Edits to a minibinder against a Paramecium SCP2 domain-containing protein

The binder covers a largely helical patch on an SCP2 domain-containing protein from Paramecium, where aromatic and aliphatic side chains lie among charged residues and short loops. The binder itself is a helical protein of 70 residues. All structures and effects on binding described here come from computation, not from experiment.

Target sequence: MHSDPIFVFMASKGLSDKLRKKVKGKICFKVIRGSEHKLWLIDIDSKKVIPDTSKDADTIFNIQDDDMVCFSKGQTNLRTLFMRKKLVIEGDFANAIRFTSDLLPKMPLL

Starting binder sequence: SKLKDLLEAIFEAIEEIKARDPGAVETMDELEKAAKRVADIVKRNGGGDDSPELEKIALEIAKRVFKYLN

In silico complex, binder last:
């Protein structure tokens, strides 16, 4: 997935203070590309990013791989994707409200 | 409770939207009033968290607020 480096970066650098203060519980990103998908669990309490699981996720964001990349770059936001029906939210909607685009780390531009 | 947490998220988001988007203030005030009515009912019922009608109303408010977020 083209979005994999975003999650690997979060796993290696740790969760930002703003993210940990704003969001609670377990957030899963289900990243979709064609007939394939990849799961990334952001566990706020344990401060970990865990691949290939949605176990105990409070909220699941179903998002296309390309949209996840654009979201990480600030080129789109969850609101826009939701309104266009490109983002499907399962579970606790409070996390959708709280997970604003500025909570993701800024990847170094290459 | 999940309903109480959702209402808190709604109130937090409304304040953030009003602070940065003056054109949204009237709509946010309407949504805030609706959310406060739900919160008052929950408080009066002593934590009657198993009201699917209240959860559905709070969810609809949340979705409307979400459309104004970044």
């Amino acid at each position: 997935m083209h979005s994999d480096p975003i999650f690997v970066f979060m796993a290696s650098k740790g969760l930002s203070d703003k993210l940990r203060k704003k969001v609670k519980g377990k957030i899963c990103f289900k990243v979709i590309r064609g007939s394939e998908h990849k799961l990334w669990l952001i566990d706020i309490d344990s401060k970990k990013v865990i691949p290939d699981t949605s176990k105990d996720a409070d909220t699941i964001f179903n998002i296309q791989d390309d949209d996840m990349v654009c979201f990480s770059k600030g080129q789109t936001n969850l609101r826009t994707l939701f309104m266009r029906k490109k983002l499907v939210i399962e579970g606790d909607f409070a996390n959708a409200i709280r997970f604003t685009s500025d909570l993701l780390p800024k990847m170094p531009l290459l | 409770s999940k309903l109480k947490d959702l209402l808190e998220a709604i109130f937090e988001a409304i304040e953030e939207i009003k602070a940065r988007d003056p054109g949204a203030v009237e709509t946010m005030d309407e949504l805030e009033k609706a959310a406060k009515r739900v919160a008052d009912i929950v408080k009066r019922n002593g934590g009657g968290d198993d009201s699917p009608e209240l959860e559905k109303i709070a969810l609809e408010i949340a979705k409307r607020v979400f459309k104004y977020l970044n």

At the start, binder helix 3 lays L59, A62 and K63 against target F93, with F66 among a cluster of mostly nonpolar target side chains. From helix 1, L6 and A9 meet target F93, A94 and I97, while acidic residues pair with target R98 and K22. In the binder's C-terminal loop, L69 rests on target I97. Each step edits the template, meaning the best design so far, and is compared with it. Edits always refer to binder residues.

Step 1. The edit F66→K, in helix 3, greatly reduces predicted binding. In the template, the phenyl ring lies against target L78, R79, F82, I89, F93 and A96. With lysine there, the binder can no longer be placed on the target with confidence. The likely reason is that a flexible chain cannot fill this site as a broad ring does, and its positive charge would be costly to bury, especially near target R79. The template keeps F66.

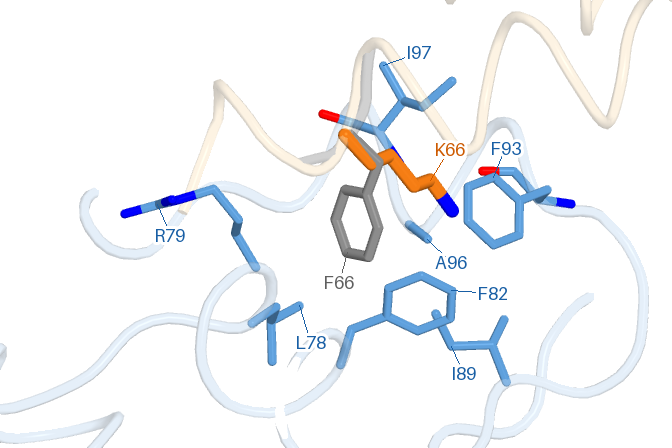
F66→K laid onto the earlier pose among target L78, R79, F82, I89, F93, A96 and I97, with the old side chain gray, the new one orange and target residues blue. Throughout, dashed lines are the polar contacts of just the one model drawn; the description keeps to bonds found in a majority of the models.

Step 2. With L69→N, in the C-terminal loop, predicted binding improves. Leucine makes a nonpolar contact with target I97, and its backbone forms a hydrogen bond to target R79. Asparagine keeps that bond and exchanges the nonpolar contact for a hydrogen bond to the backbone of I97. A short amide appears to suit this spot, where a polar group of the target's main chain is within reach. The variant becomes the template.

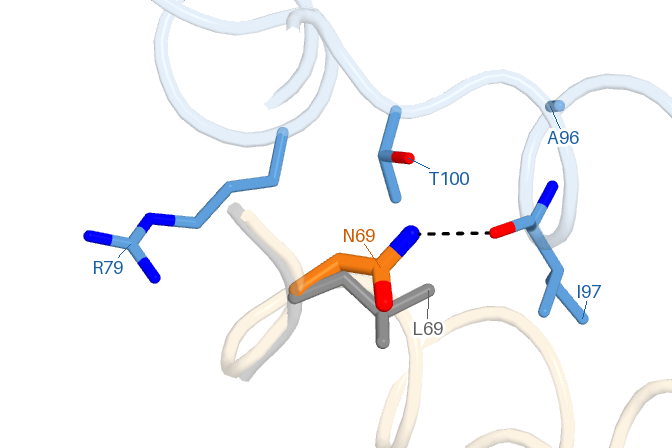
L69→N with target R79, A96, I97 and T100.

Step 3. Y68→W, at the end of helix 3, reduces predicted binding. Both rings only graze target R79, and the differences appear in the neighbouring binder residues. K67 gains a contact with target F82 and N69 one with target M83, but N69 loses its hydrogen bonds to both R79 and I97. The larger indole may shift the end of the binder enough to break those bonds. The edit is dropped.

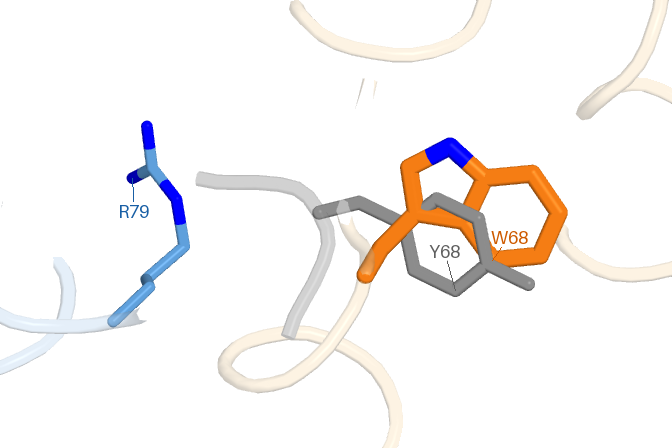
Y68→W beside target R79.

Step 4. D5→Y, A9→M and K67→S together reduce predicted binding sharply. In the template, binder D5 forms salt bridges with target K24 and R98, although it also lies near the like-charged target D92. A9 fits against target A94, I97 and R98, and K67 leans on target M83. The variant has no reliable bound arrangement. Lost charge pairs, crowding at position 9 and a shortened side chain at 67 are all plausible causes that this step cannot separate. The template is retained.

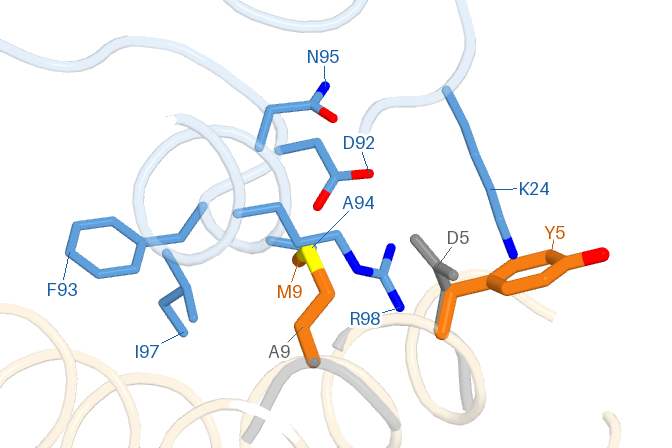
D5→Y and A9→M laid onto the earlier pose, with target K24, D92, F93, A94, N95, I97 and R98.

Step 5. For the combination E8→H, F66→V and N70→D, predicted binding is greatly reduced. Binder E8 had only slight contact with target K24 and R98, and N70 lay against target T100, whereas F66 filled the nonpolar cluster. No dependable complex is predicted after the edits. Valine is hydrophobic but much smaller than phenylalanine and less favourable in a helix. Given step 1, it is the leading suspect, though the other edits may contribute. None is carried forward.

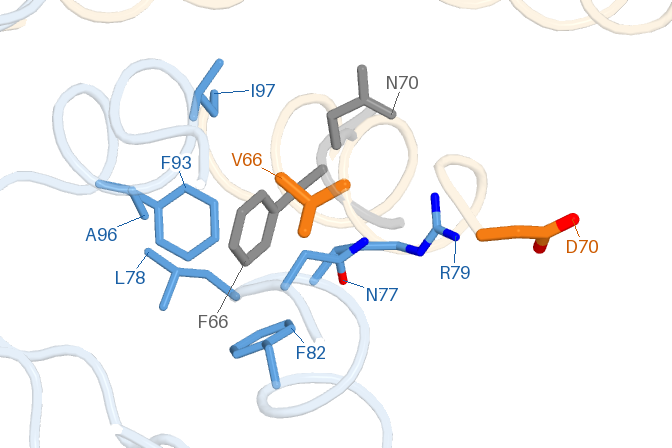
F66→V and N70→D laid onto the earlier pose, with target N77, L78, R79, F82, F93, A96 and I97.

Step 6. The pair K36→F and L59→N improves predicted binding. Position 36, in helix 2, has no lasting contact with the target in either form. At position 59, asparagine keeps leucine's contact with target F93 and adds hydrogen bonds to the backbone of target G91 and F93. Elsewhere, binder L6 moves from target F93 to D92, E8 pairs with target K24, and K67 reaches target F82. Binder D5 loses its salt bridge to target R98 but also leaves the vicinity of D92. The new backbone bonds are an attractive explanation, although neither edit is tested alone. Both enter the template.

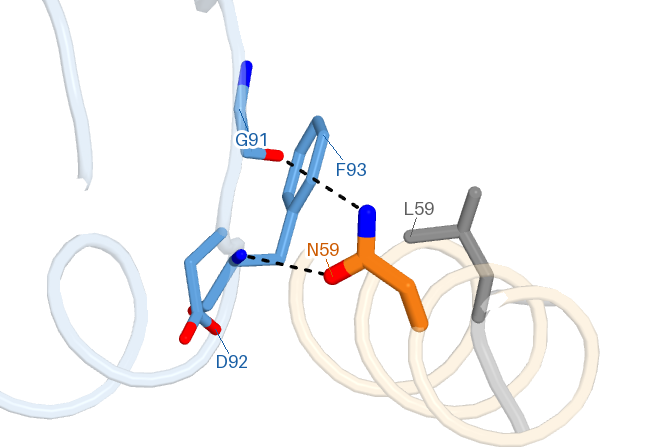
L59→N with target G91, D92 and F93.

Step 7. Predicted binding falls steeply with N59→Q, K63→L and N69→R. The template uses both asparagines to bond with the target backbone, N59 at G91 and F93 and N69 at I97, while binder K63 lies on target F93. The variant's position on the target is uncertain. Glutamine carries its amide one carbon farther out, which could spoil the bond geometry, and arginine would bring positive charge near target R79. The share of each edit is unknown, and the template stays as it is.

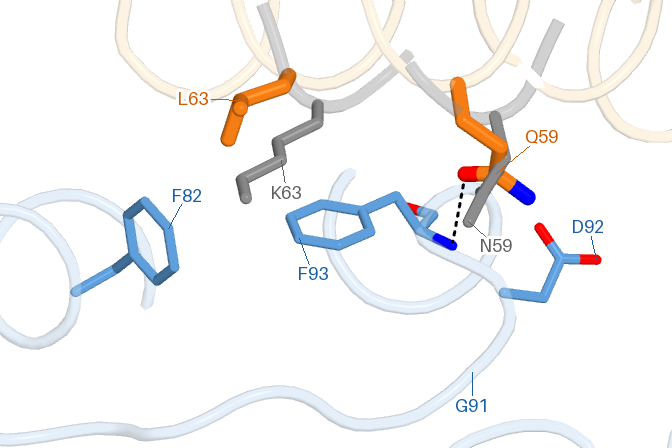
N59→Q and K63→L with target F82, G91, D92 and F93.

Step 8. Combining E16→L, I41→A and N69→L improves predicted binding. Positions 16 and 41 make no persistent target contact before or after. The restored leucine at 69 gives up the hydrogen bond to target I97, rests against that residue instead, and regains the backbone bond to target R79, which the template had lost. Binder A9 also contacts I97, while the salt bridge from binder E8 to target K24 disappears. This reversal of step 2 does not show that leucine is superior, since the background differs and two other edits accompany it. Both residues seem workable at 69. All three edits are kept.

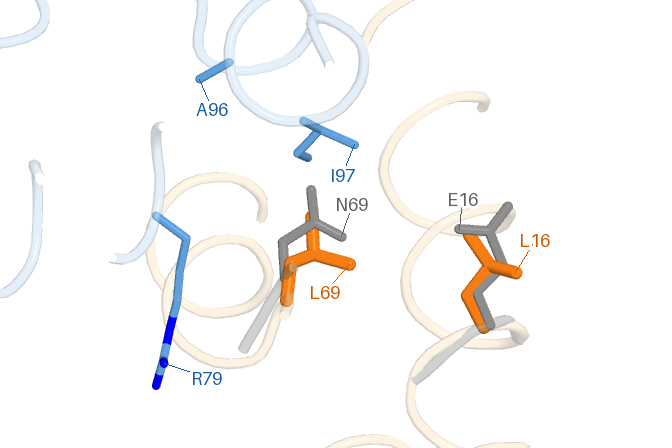
N69→L and E16→L, with target R79, A96 and I97.

Step 9. D5→E, N59→P and K63→R cause a large reduction in predicted binding. Before the edits, binder D5 pairs with target K24, N59 bonds to the target backbone at G91 and F93, and K63 lies across target F82 and F93. Afterwards no bound position is predicted with confidence. Two of the edits preserve charge, which directs suspicion to proline, since it removes the side-chain amide and can distort helix 3. That remains an inference, and the variant is discarded.

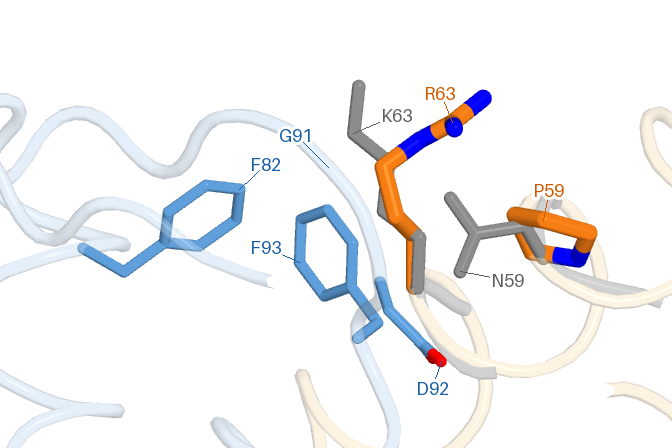
N59→P and K63→R laid onto the earlier pose, with target F82, G91, D92 and F93.

Step 10. With N59→L, K63→Q and Y68→Q, predicted binding is again much reduced. The edits remove the amide that bonds to target G91 and F93, the lysine that covers target F82 and F93, and a ring that just brushes target R79. The resulting complex is too uncertain for new contacts to be assigned. Leucine at 59 was compatible with an interface in the starting design, so it may not explain the whole loss. Steps 7, 9 and 10 all replace both N59 and K63, leaving their separate importance unresolved. The template keeps both.

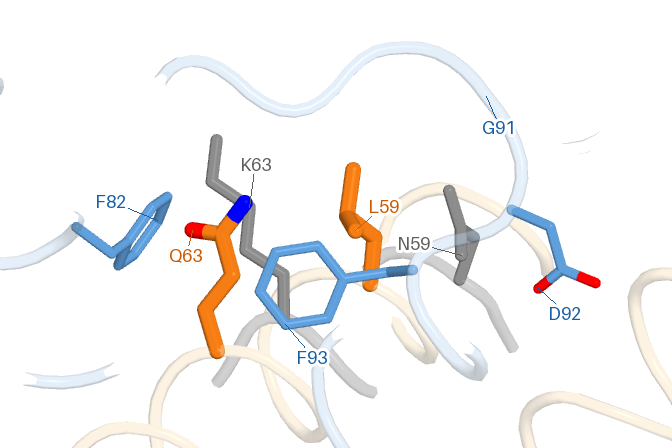
N59→L and K63→Q with target F82, G91, D92 and F93.

Step 11. N70→P, at the binder's last residue, improves predicted binding. Asparagine and proline each make only marginal contact with target N77, so the contacts do not explain the gain. Proline may restrict the motion of the tail next to binder L69. The edit joins the template.

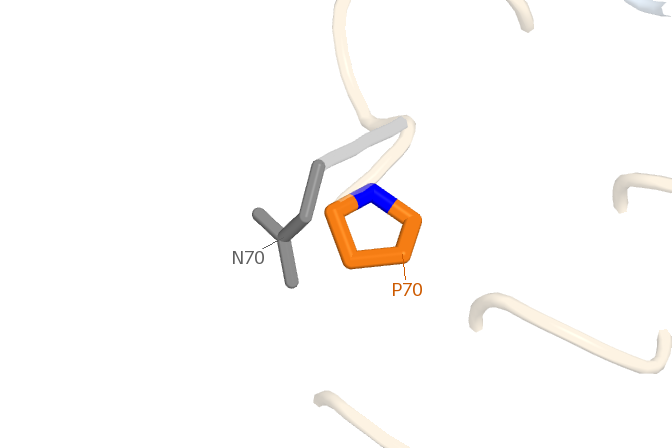
N70→P, with no target residue near enough to draw.

Step 12. The set L31→V, K43→D and Y68→M reduces predicted binding. Positions 31 and 43 lie in helix 2 and do not engage the target steadily in either design. Methionine at 68 loses tyrosine's slight contact with target R79, and binder A9 no longer rests on target I97. These small differences do not identify the responsible edit. The template does not change.

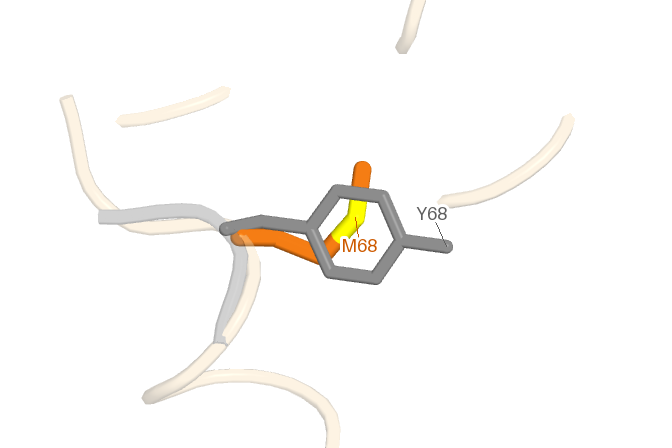
Y68→M, with no target residue within drawing distance.

Step 13. Made alone, K43→D also reduces predicted binding. Neither side chain holds a contact with the target, and the one loss is between binder L6 and target D92. The effect is probably indirect, as aspartate reverses the charge and supports a helix less well than lysine. This edit could account for the result of step 12. K43 stays.

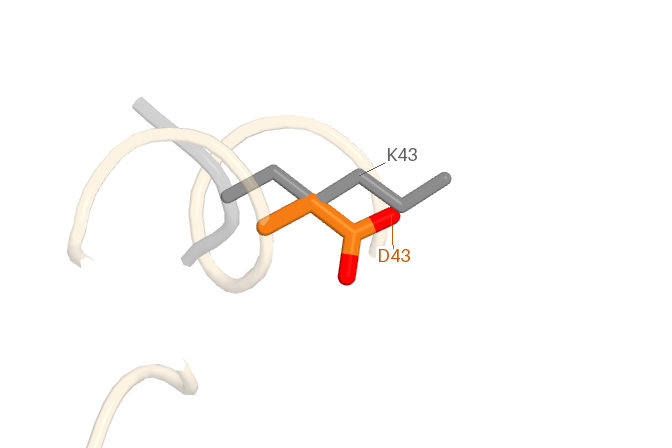
K43→D, shown without target residues because none is close.

Step 14. L69→Y strongly reduces predicted binding. Tyrosine still lies on target I97, but the backbone hydrogen bond to target R79 is gone. The binder also loses the contacts of L6 with target D92, A9 with I97 and N59 with F93. Since the smaller leucine and asparagine are both accommodated, the ring may be too bulky here, displacing the tail and disturbing the fit of helices 1 and 3. The template retains L69.

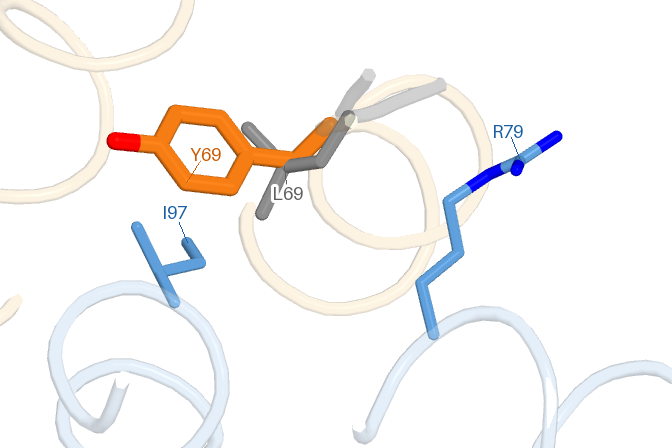
L69→Y with target R79 and I97.

Step 15. Y68→M on its own leaves predicted binding essentially unchanged. Methionine, like tyrosine, only skims target R79. Binder E8 gains a salt bridge with target R98, A9 touches R98 and A62 touches target F93, while binder A13 loses target I97. Position 68 thus appears not to need a ring, and the loss in step 12 more likely arises in helix 2. With no clear gain, the template keeps Y68.

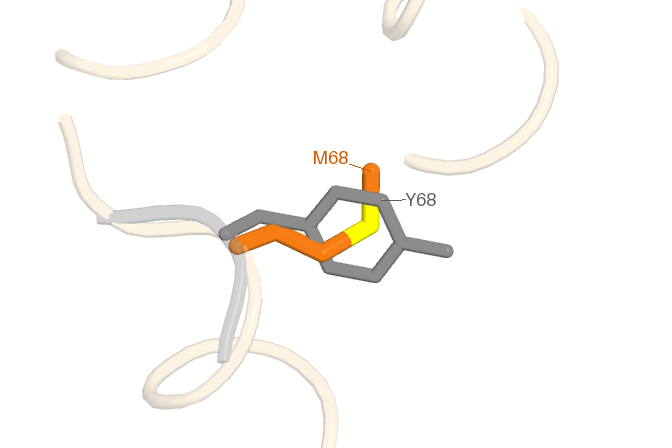
Y68→M, with no target residue close enough to appear.

Step 16. A62→L, in helix 3, produces a large drop in predicted binding. Alanine makes light contact with target F93 and I97, whereas leucine presses against F93, A94 and I97. At the same time, binder L6 loses target A94 and A9 loses I97, although D5 gains a salt bridge with target R98. Leucine seems to take up surface that helix 1 otherwise covers, wedging that helix away. More contact at one position can therefore mean a poorer fit overall. The edit is not adopted.

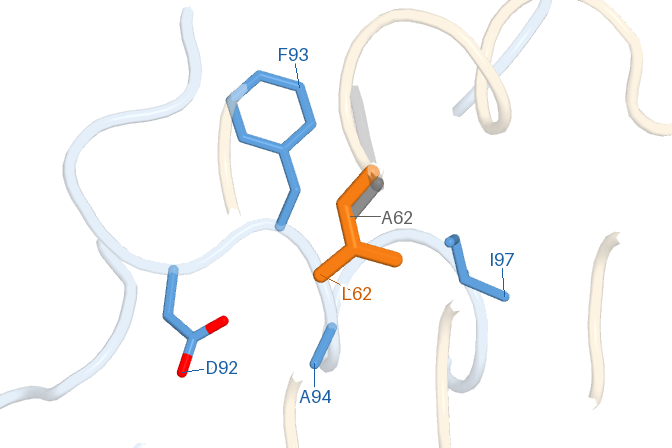
A62→L with target D92, F93, A94 and I97.

Step 17. Predicted binding is greatly reduced by M28→K and V38→A. Both positions are in helix 2, without stable target contacts before or after, and the only difference at the interface is an added contact between binder A62 and target F93. The contacts give no reason for the loss. Both edits remove nonpolar bulk and may weaken the binder's own fold. The template is left as it was.

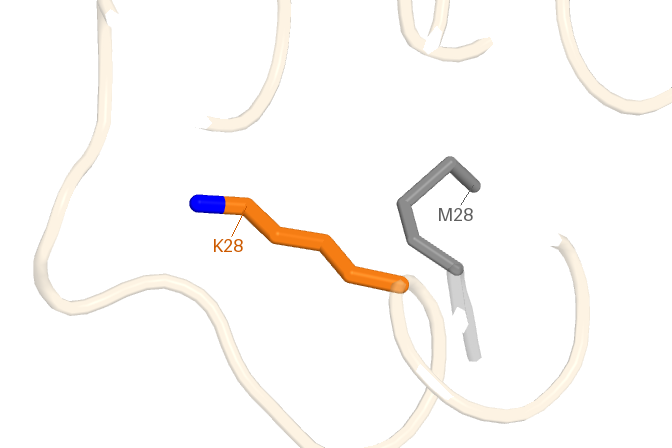
M28→K, with no target residue nearby to draw.

The best design is the template established in step 11. It differs from the start by E16→L, K36→F, I41→A, L59→N and N70→P, with position 69 back at leucine. Its predicted binding is greatly improved over the starting design, and its interface is modelled with confidence.

Final binder sequence: SKLKDLLEAIFEAIELIKARDPGAVETMDELEKAAFRVADAVKRNGGGDDSPELEKIANEIAKRVFKYLP

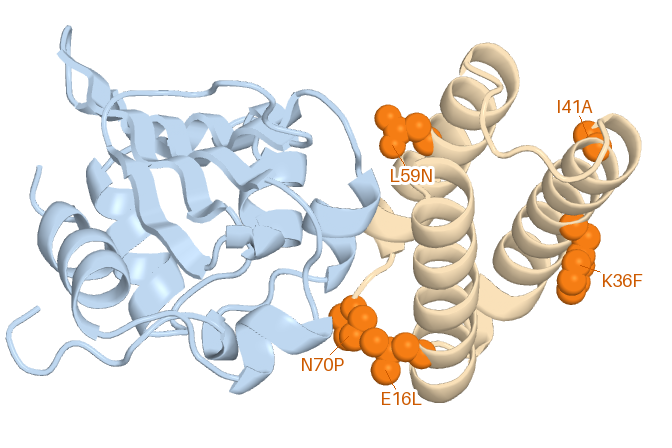
The whole final complex, with the target pale blue, the binder pale orange and the side chains that differ from the start as orange spheres.

Against this target, the predictions favor a large nonpolar ring at binder position 66, seated among target L78, R79, F82, I89, F93, A96 and I97. Farther along helix 3, they favor asparagine at 59 to bond with the backbone of target G91 and F93, and lysines at 63 and 67 lying along target F93, F82 and M83. Support for those three comes from combined edits. Position 62 is best left small, so that L6, A9 and A13 of helix 1 can cover target D92, A94 and I97. Around the rim, binder K2, D5 and E12 supply charges complementary to target D58, K24 and R98.

At the tail, the predictions favor leucine or asparagine at 69, with its backbone able to bond to target R79, followed by proline. Position 68 accepts tyrosine or methionine. They disfavor lysine at 66, leucine at 62, tryptophan at 68 and tyrosine at 69. They also argue against aspartate at 43 and against removing nonpolar bulk at 28 and 38 together, even though helix 2 makes no steady contact with the target.